# Mutating a minibinder against the MTTase N-terminal domain

The target is the MTTase N-terminal domain of tRNA-2-methylthio-N(6)-dimethylallyladenosine synthase from Magnetococcus marinus.

Target sequence: KHLYIKTFGCQMNSYDSTRMADLLGESHAFQSTDDPEKADLIILNTCHIREKAEDKLFSELGRLRPLAERGVILAVGGCVGQAEGRTIFSRAPYVRMVFGPQNYHKLPQMIQRALD

Starting minibinder: DENNLIMFKKKLSKNITVVFAAARLSKDIWRAEVEVTRRSKNGERVERYVFTVKDKDLDASMDELLRILQ

A model of the two together, with the target as the first chain:
């Protein structure tokens, strides 16, 4: 299974993205890819809700919709996930999960629930 | 930190979808909201449940709820 993480914005998010990839590699044997067309799981790791960060997130979610509709698990994490969770599900109902920046340790259980 | 969020959406069957949302209220306590959508020939019925749960019990509560709703 392949994991694509798109990391928005800040240096701390790059560290968290590396931690998430390591965790899911250990729990579910995900291998990282830089090609979203190859992914079984896509995580958009967001930084801060600022004026344009939300717009960039929803634009990217729109571009990824065909992949999600073909069965790819699409998740949103980080600061925008923290602040906009219900809006994300409303505007992008194909998103399977949203999590705030302090909950990446819960990803293996969330992914297992999505796979079951 | 204390307002950190977890949400997931799971289609339990052709006609049943669950959205689970939990926000941390304190170090030990979460507020959980569960929305169950049941579709039929005549439309949708949405039921919404709100409760609090201890941090140590959050994952077990999620898993038990998913079992019960199947």
């Amino acid at each position: 299974k392949h994991l694509y993480i798109k990391t928005f914005g800040c240096q701390m998010n790059s560290y968290d993205s590396t931690r998430m990839a390591d965790l899911l590699g250990e729990s579910h044997a995900f291998q990282s890819t830089d090609d979203p067309e190859k992914a079984d799981l896509i995580i958009l790791n967001t930084c801060h809700i600022r004026e344009k960060a939300e717009d960039k997130l929803f634009s990217e979610l729109g571009r990824l919709r065909p992949l999600a509709e073909r069965g790819v698990i699409l998740a949103v994490g980080g600061c925008v996930g923290q602040a906009e969770g219900r809006t994300i599900f409303s505007r992008a109902p194909y998103v399977r999960m949203v999590f705030g920046p302090q909950n990446y340790h819960k990803l293996p259980q969330m992914i297992q629930r999505a796979l079951d | 930190d204390e307002n950190n969020l977890i949400m997931f959406k799971k289609k339990l069957s052709k006609n049943i979808t669950v959205v689970f949302a939990a926000a941390r209220l304190s170090k030990d306590i979460w507020r959980a909201e569960v929305e169950v959508t049941r579709r039929s020939k005549n439309g949708e019925r949405v039921e919404r449940y709100v409760f609090t749960v201890k941090d140590k019990d959050l994952d077990a509560s999620m898993d038990e709820l998913l079992r019960i709703l199947q």

Every structure and binding effect described here is a computed prediction, and none has been measured.

## The binder's first strand and the loop before it

What happens with phenylalanine in place of the binder's Leu5 and asparagine in place of its Asp57? Leu5 hydrogen-bonds through its backbone to the target's Gln82, Gly100 and Asn103, while Asp57, on the binder's helix, makes no lasting contact.

Prediction: The pair is beneficial, and this mutant becomes the working design. Phe5 keeps the bonds to Gly100 and Asn103 and settles against the target's Val80, Gly81, Gln82, Val98, Phe99 and Gly100. Asn57 stays clear of the target, so the ring, covering a glycine-rich patch, is the likelier source of the gain.

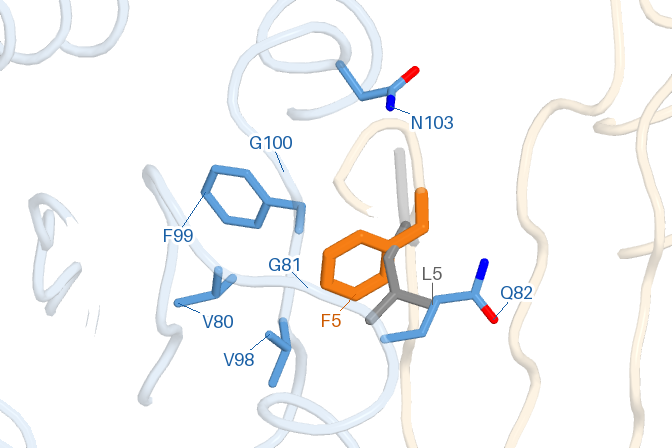
Phenylalanine in place of Leu5 near the target's Val80, Gly81, Gln82 and Gly100, with the old side chain gray, the new one orange and target residues blue. In every panel, a dashed line is a polar contact in that particular model; the text counts only contacts that most of the models share.

What about aspartate in place of Asn3 and alanine in place of Leu58? Loop residue Asn3 grazes the target around Gly81 and Pro101, and Leu58 brushes the target's Lys106.

Prediction: This is a far poorer binder. Asp3 remains marginal, Ala58 loses touch, and the binder's Asp59 and Met62 both let go of the target's Arg113. Shrinking Leu58 may unsettle the helix that carries them.

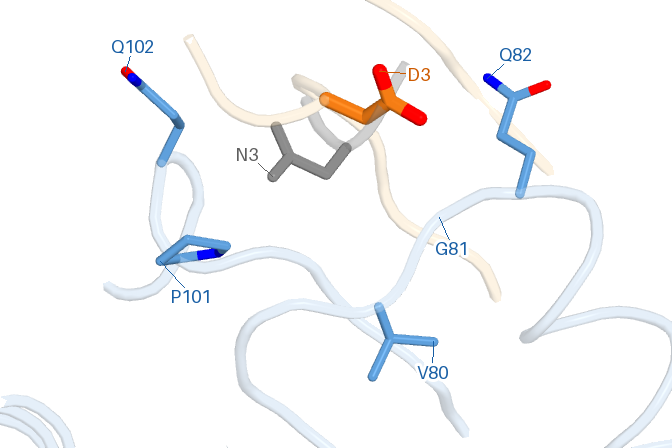
Aspartate in place of Asn3, with the target's Gly81, Pro101 and Gln102.

## The binder's helix and the target's basic residues

Suppose we put valine in place of Arg48 and glutamate in place of Asp59? Arg48, on the fourth strand, lies near the like-charged Arg86 of the target. Asp59 forms salt bridges with the target's Lys106 and Arg113.

Prediction: The mutations are strongly deleterious, and no reliable complex emerges. Glutamate keeps the charge, but its extra length may misplace it; alternatively, the binder's sheet may need Arg48.

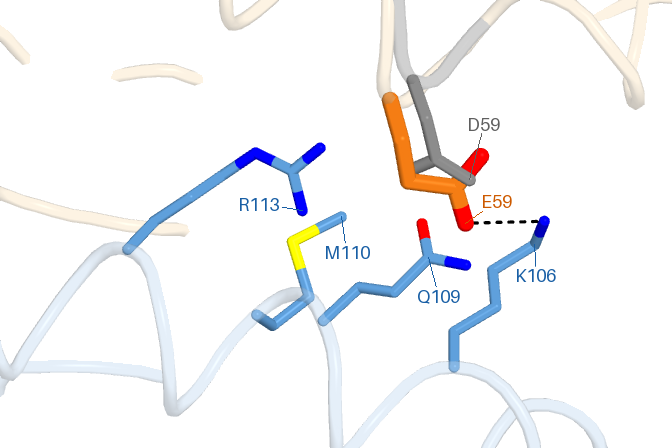
Glutamate in place of Asp59, with the target's Lys106 and Arg113.

How does the working design fare with asparagine in place of Asp59 and threonine in place of Leu66? Asp59 supplies those salt bridges, and Leu66 rests against the target's Arg113.

Prediction: Binding is much poorer, with the binder's placement uncertain. Asparagine has no charge to offer, and threonine is shorter and more polar than leucine, so both could loosen the hold on Arg113.

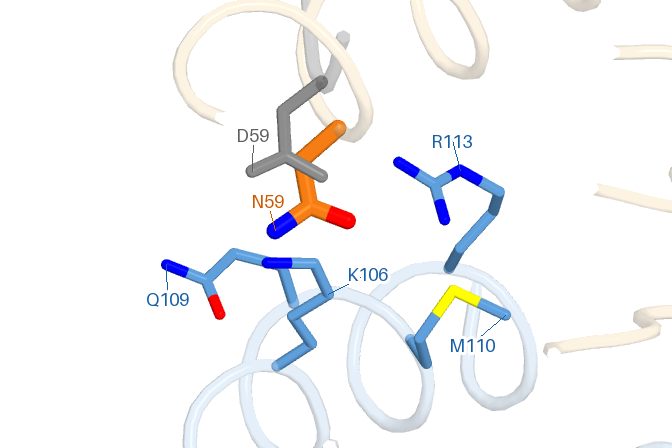
Asparagine in place of Asp59, with the target's Lys106, Gln109 and Arg113.

What follows from leucine in place of Phe5 and tryptophan in place of Asp63? Phe5 covers the target's Gly81 patch, and Asp63 forms a salt bridge with the target's Arg113.

Prediction: The effect is severely deleterious, leaving no dependable binding arrangement. The starting design formed an interface with Leu5, which suggests that exchanging an acid for bulky tryptophan adds to the damage.

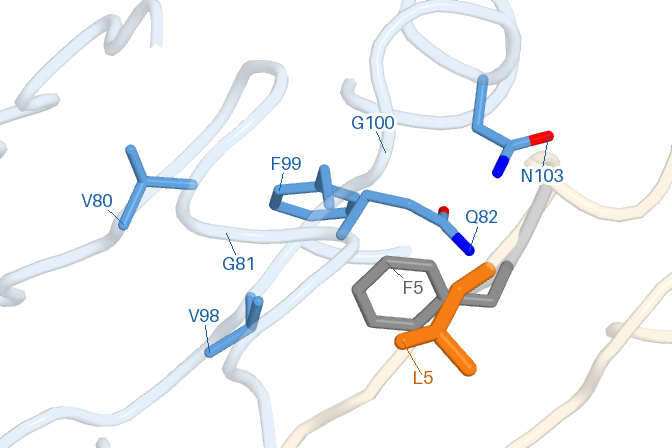
Leucine in place of Phe5, with the target's Gly81, Gln82, Val98 and Gly100.

Now take aspartate in place of Leu58 and lysine in place of Leu66: what should we expect? The first leucine just reaches the target's Lys106, and the second leans on the target's Arg113.

Prediction: The mutant is a much poorer binder and cannot be placed with confidence. Lys66 could repel Arg113, and charging two hydrophobic positions may disturb the helix's fit within the binder.

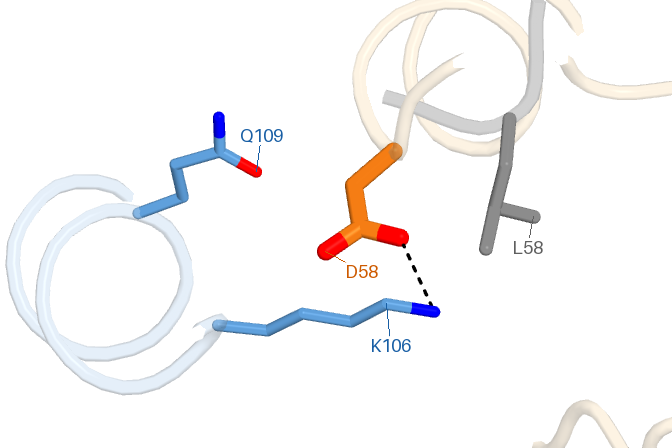
Aspartate in place of Leu58, with the target's Lys106 and Gln109.

## Side chains along the first strand

What is the effect of leucine in place of Glu2 and valine in place of Phe8? Glu2 skims the target's Gly81 and Gln82, while Phe8 lies against the target's Met97 and Arg113.

Prediction: Together they are highly deleterious, and the complex is poorly defined. Valine suits a strand but is probably too short to span the surface that the ring covers.

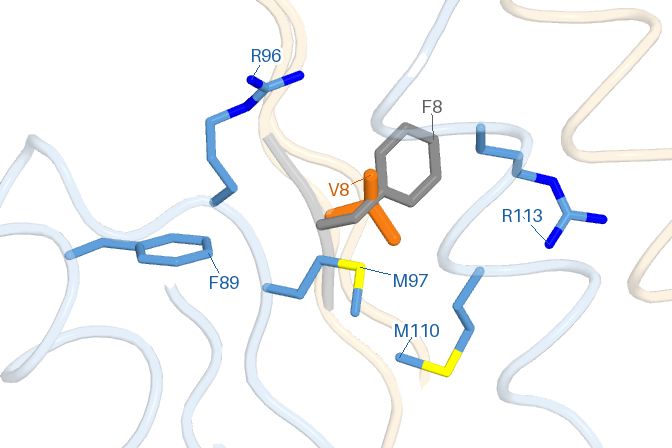
Valine in place of Phe8, with the target's Met97, Met110 and Arg113.

And serine in place of both Phe5 and Lys10? Phe5 spreads over the target's Gly81 patch, and Lys10 hydrogen-bonds to the backbone of the target's Arg113.

Prediction: Binding is far poorer. Ser5 keeps its backbone bonds but packs only against Gly81, Ser10 makes no stable contact, and the binder's Asn4 loses its hydrogen bonds to the target's Gln102 and Asn103. Backbone pairing apparently needs side-chain support.

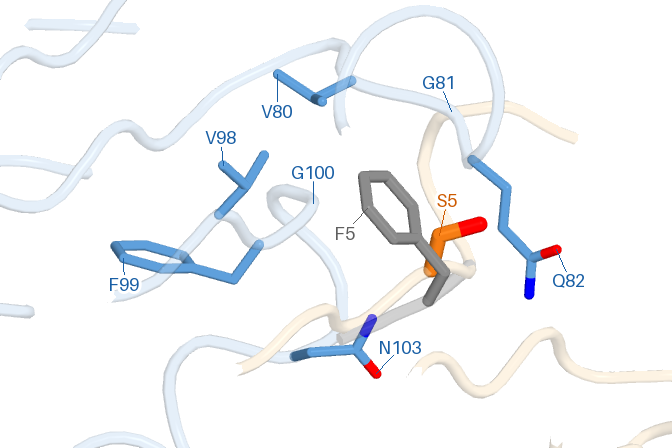
Serine in place of Phe5, with the target's Gly81, Gly100 and Asn103.

Does anything change with methionine in place of Phe8 and aspartate in place of Asn57? Phe8 touches the target's Met97 and Arg113, whereas Asn57 has no regular partner on the target.

Prediction: This is a poorer binder. Met8 retains Arg113 but loses Met97, and Asp57 stays out of contact. A flexible chain may fill this space less well than a flat ring, although the restored charge at position 57 could also matter.

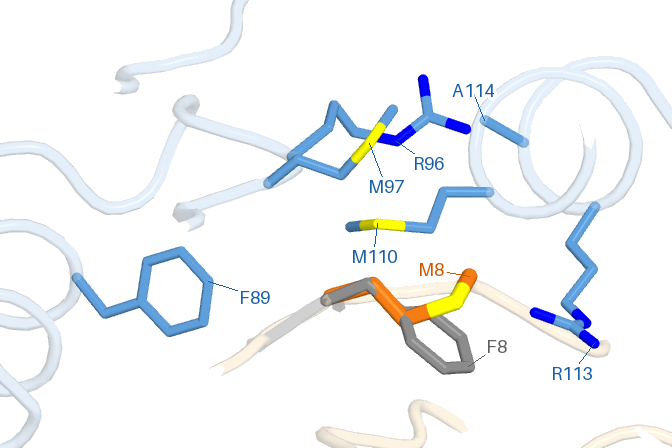
Methionine in place of Phe8, with the target's Met97 and Arg113.

What if leucine goes in place of both Phe8 and Lys10? Both meet the target's Arg113, Phe8 by packing and Lys10 by a hydrogen bond, and Phe8 also touches the target's Met97.

Prediction: The combination is deleterious. Leu8 reaches the target's Met97, Met110 and Arg113, and Leu10 lies against Arg113 without the hydrogen bond. The target's Lys106 switches its salt bridge from the binder's Asp59 to Asp55. The added packing seemingly fails to repay the loss of the ring and the polar link.

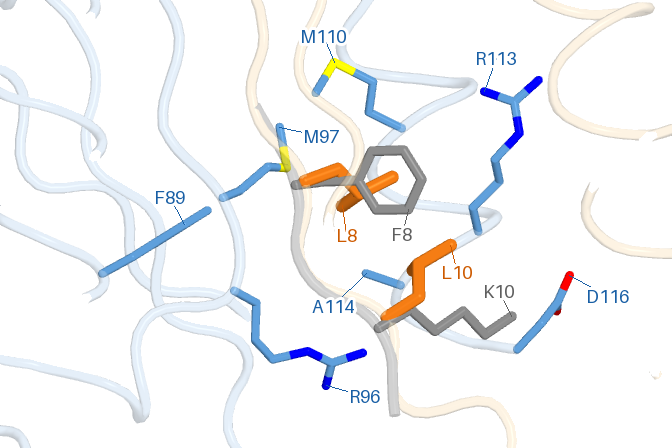
Leucine in place of Phe8 and Lys10, with the target's Met97, Met110, Arg113 and Asp116.

## Polar contacts around the interface

How would you judge arginine in place of Glu33 and proline in place of Met62? Glu33, on the third strand, forms a salt bridge with the target's Arg86, and Met62 sits against the target's Arg113.

Prediction: These are strongly deleterious, and no trustworthy complex forms. Either could be responsible: arginine turns attraction to Arg86 into repulsion, and proline tends to break a helix.

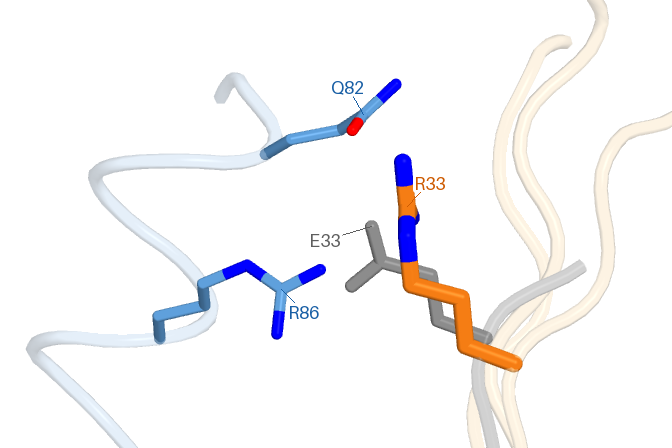
Arginine in place of Glu33, laid onto the earlier design's pose, with the target's Gln82 and Arg86.

What does glutamine do in place of both Phe5 and Lys9? Phe5 covers the target's Gly81 patch. Lys9 lies on the target's Phe89 and hydrogen-bonds to the backbone at the target's Pro93 and Arg96.

Prediction: The mutant is a poorer binder. Gln9 preserves those contacts and adds a hydrogen bond to the backbone of the target's Val95, while Gln5 retains only backbone bonds. The lost packing at position 5 is the more plausible cause.

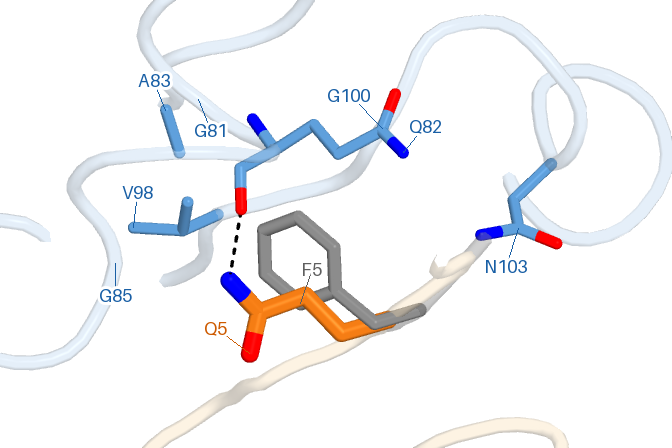
Glutamine in place of Phe5, with the target's Gly81, Gln82, Gly100 and Asn103.

What comes of lysine in place of Glu2 and glutamate in place of Leu58? Both old residues touch the target only lightly, Glu2 at Gly81 and Gln82, and Leu58 at Lys106.

Prediction: Binding is much poorer, and the binder's position is unresolved. Such faint contacts do not explain the drop. Every mutant that replaces Leu58 fares badly, hinting at a structural role, though each carries another mutation.

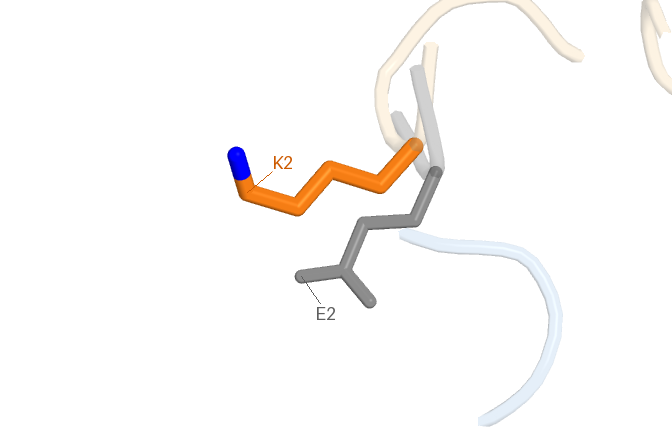
Lysine in place of Glu2, with no target residue close enough to be drawn.

Where do we end up with proline in place of Lys10 and glutamine in place of Asp59? Lys10 bonds to the backbone of the target's Arg113, and Asp59 pairs with the charges of the target's Lys106 and Arg113.

Prediction: The result is heavily deleterious. Pro10 only grazes the target's Arg96, and Gln59 rests against the target's Gln109. The binder's Asp55 picks up Lys106, but neither mutated position holds Arg113 any longer, which probably matters more. Proline may also distort the strand.

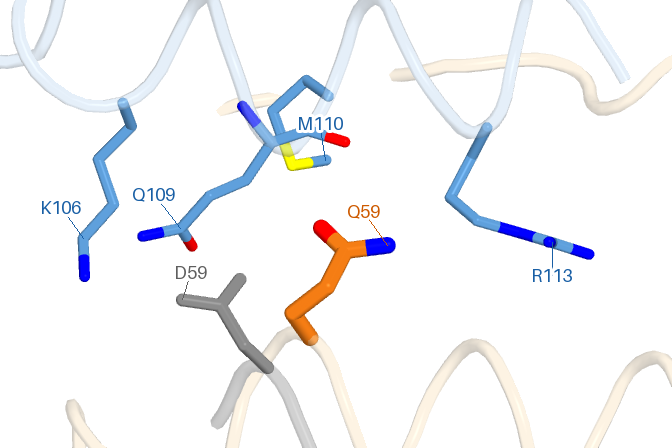
Glutamine in place of Asp59, with the target's Lys106, Gln109 and Arg113.

## Position 6 and its surroundings

What do you expect from tyrosine in place of Ile6 and phenylalanine in place of Met62? Ile6 contacts the target's Asn103, Lys106 and Met110, and Met62 lies against the target's Arg113.

Prediction: This is a better binder and becomes the working design. Tyr6 keeps the isoleucine's contacts and also reaches the target's Phe99, while the binder's Met7 gains packing with the target's Val98. Phe62 hardly meets Arg113, so the gain more likely comes from tyrosine filling out the space between the target's strand and helix.

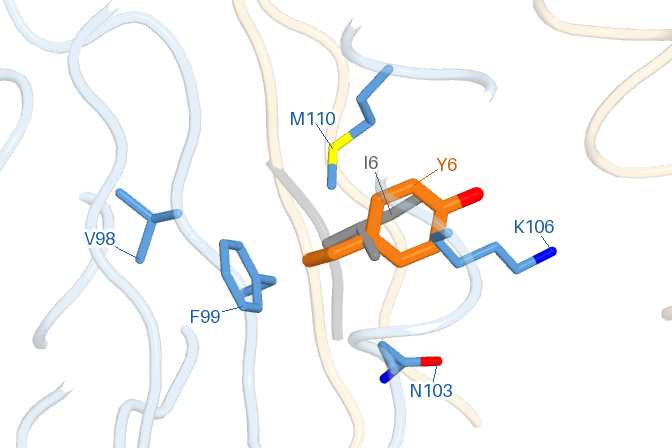
Tyrosine in place of Ile6, with the target's Phe99, Asn103, Lys106 and Met110.

What happens with isoleucine in place of Tyr6 and lysine in place of Asn42? Tyr6 touches the target's Phe99, Asn103, Lys106 and Met110, while Asn42 sits in a loop without lasting target contact.

Prediction: The pair is strongly deleterious. Ile6 loses Phe99, and the binder's Met7 loses the target's Val98, even though Phe62 now rests on the target's Arg113. Lys42 stays out of contact, which points toward the missing tyrosine.

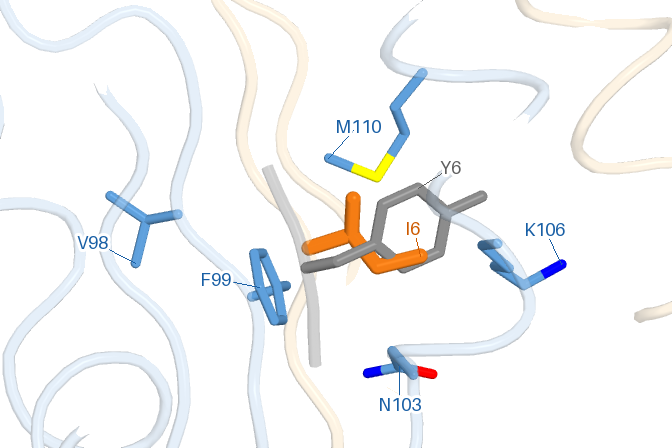
Isoleucine in place of Tyr6, with the target's Val98, Phe99 and Met110.

What about isoleucine in place of both Tyr6 and Val19? Tyr6 spans the target's Phe99 and Met110, and Val19, on the second strand, touches the target's Phe89.

Prediction: This too is a far poorer binder. Ile19 preserves the Phe89 contact, but Ile6 again misses Phe99 and Met7 again loses Val98. Position 6 is the likelier cause.

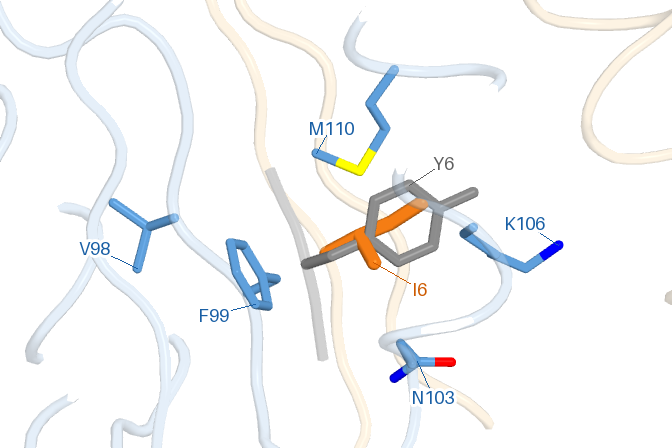
Isoleucine in place of Tyr6, with the target's Phe99, Asn103 and Lys106.

And isoleucine in place of Tyr6 with arginine in place of Glu64? Tyr6 lies among the target's Phe99, Asn103, Lys106 and Met110, and Glu64, on the helix, has no consistent target contact.

Prediction: The effect is strongly deleterious. Arg64 stays clear of the target, Ile6 reaches Phe99 but gives up Met110, and Met7 once more loses Val98. Isoleucine seems too small to hold Phe99 and Met110 together. A large drop with each different companion mutation argues that Tyr6 matters, at least with Phe62 present.

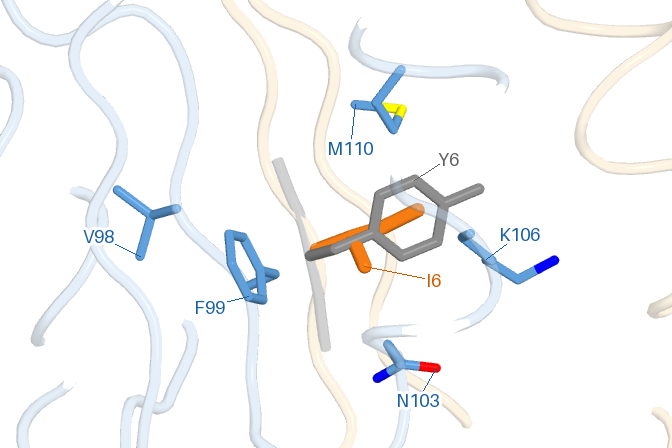
Isoleucine in place of Tyr6, with the target's Phe99, Lys106 and Met110.

## What this target wants from a binder

The best design carries Phe5, Tyr6, Asn57 and Phe62. It is a far better predicted binder than the starting design, with a confidently modelled interface.

Final sequence: DENNFYMFKKKLSKNITVVFAAARLSKDIWRAEVEVTRRSKNGERVERYVFTVKDKNLDASFDELLRILQ

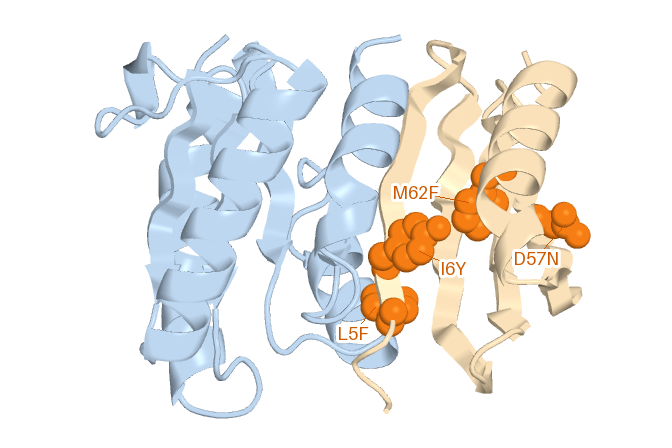
The whole final complex, with the target pale blue, the binder pale orange and side chains that differ from the start as orange spheres.

The predictions favor a binder strand whose backbone at positions 5, 7 and 9 pairs with the target's Gly100, Val98 and Arg96. Along it they favor aromatic side chains: Phe5 over the target's Gly81 and Gln82, Tyr6 between its Phe99 and Met110, and Phe8 against its Met97 and Arg113. The binder's Met7, Lys9 and Val19 cover the target's Phe89.

Around this core, the favored design sets acids against the target's positive charges: Asp59 against Lys106 and Arg113, Asp63 against Arg113, and Glu33 against Arg86. The binder's Lys10 bonds to the target's backbone, and its Leu66 adds packing against Arg113.

The predictions disfavor smaller, more flexible or polar replacements for the aromatic residues, changes to those acids, loss of Leu58 or Leu66, and proline in the contacting strand or helix. Because the mutations come in pairs, these individual preferences remain inferences, best supported at positions 5, 6 and 8.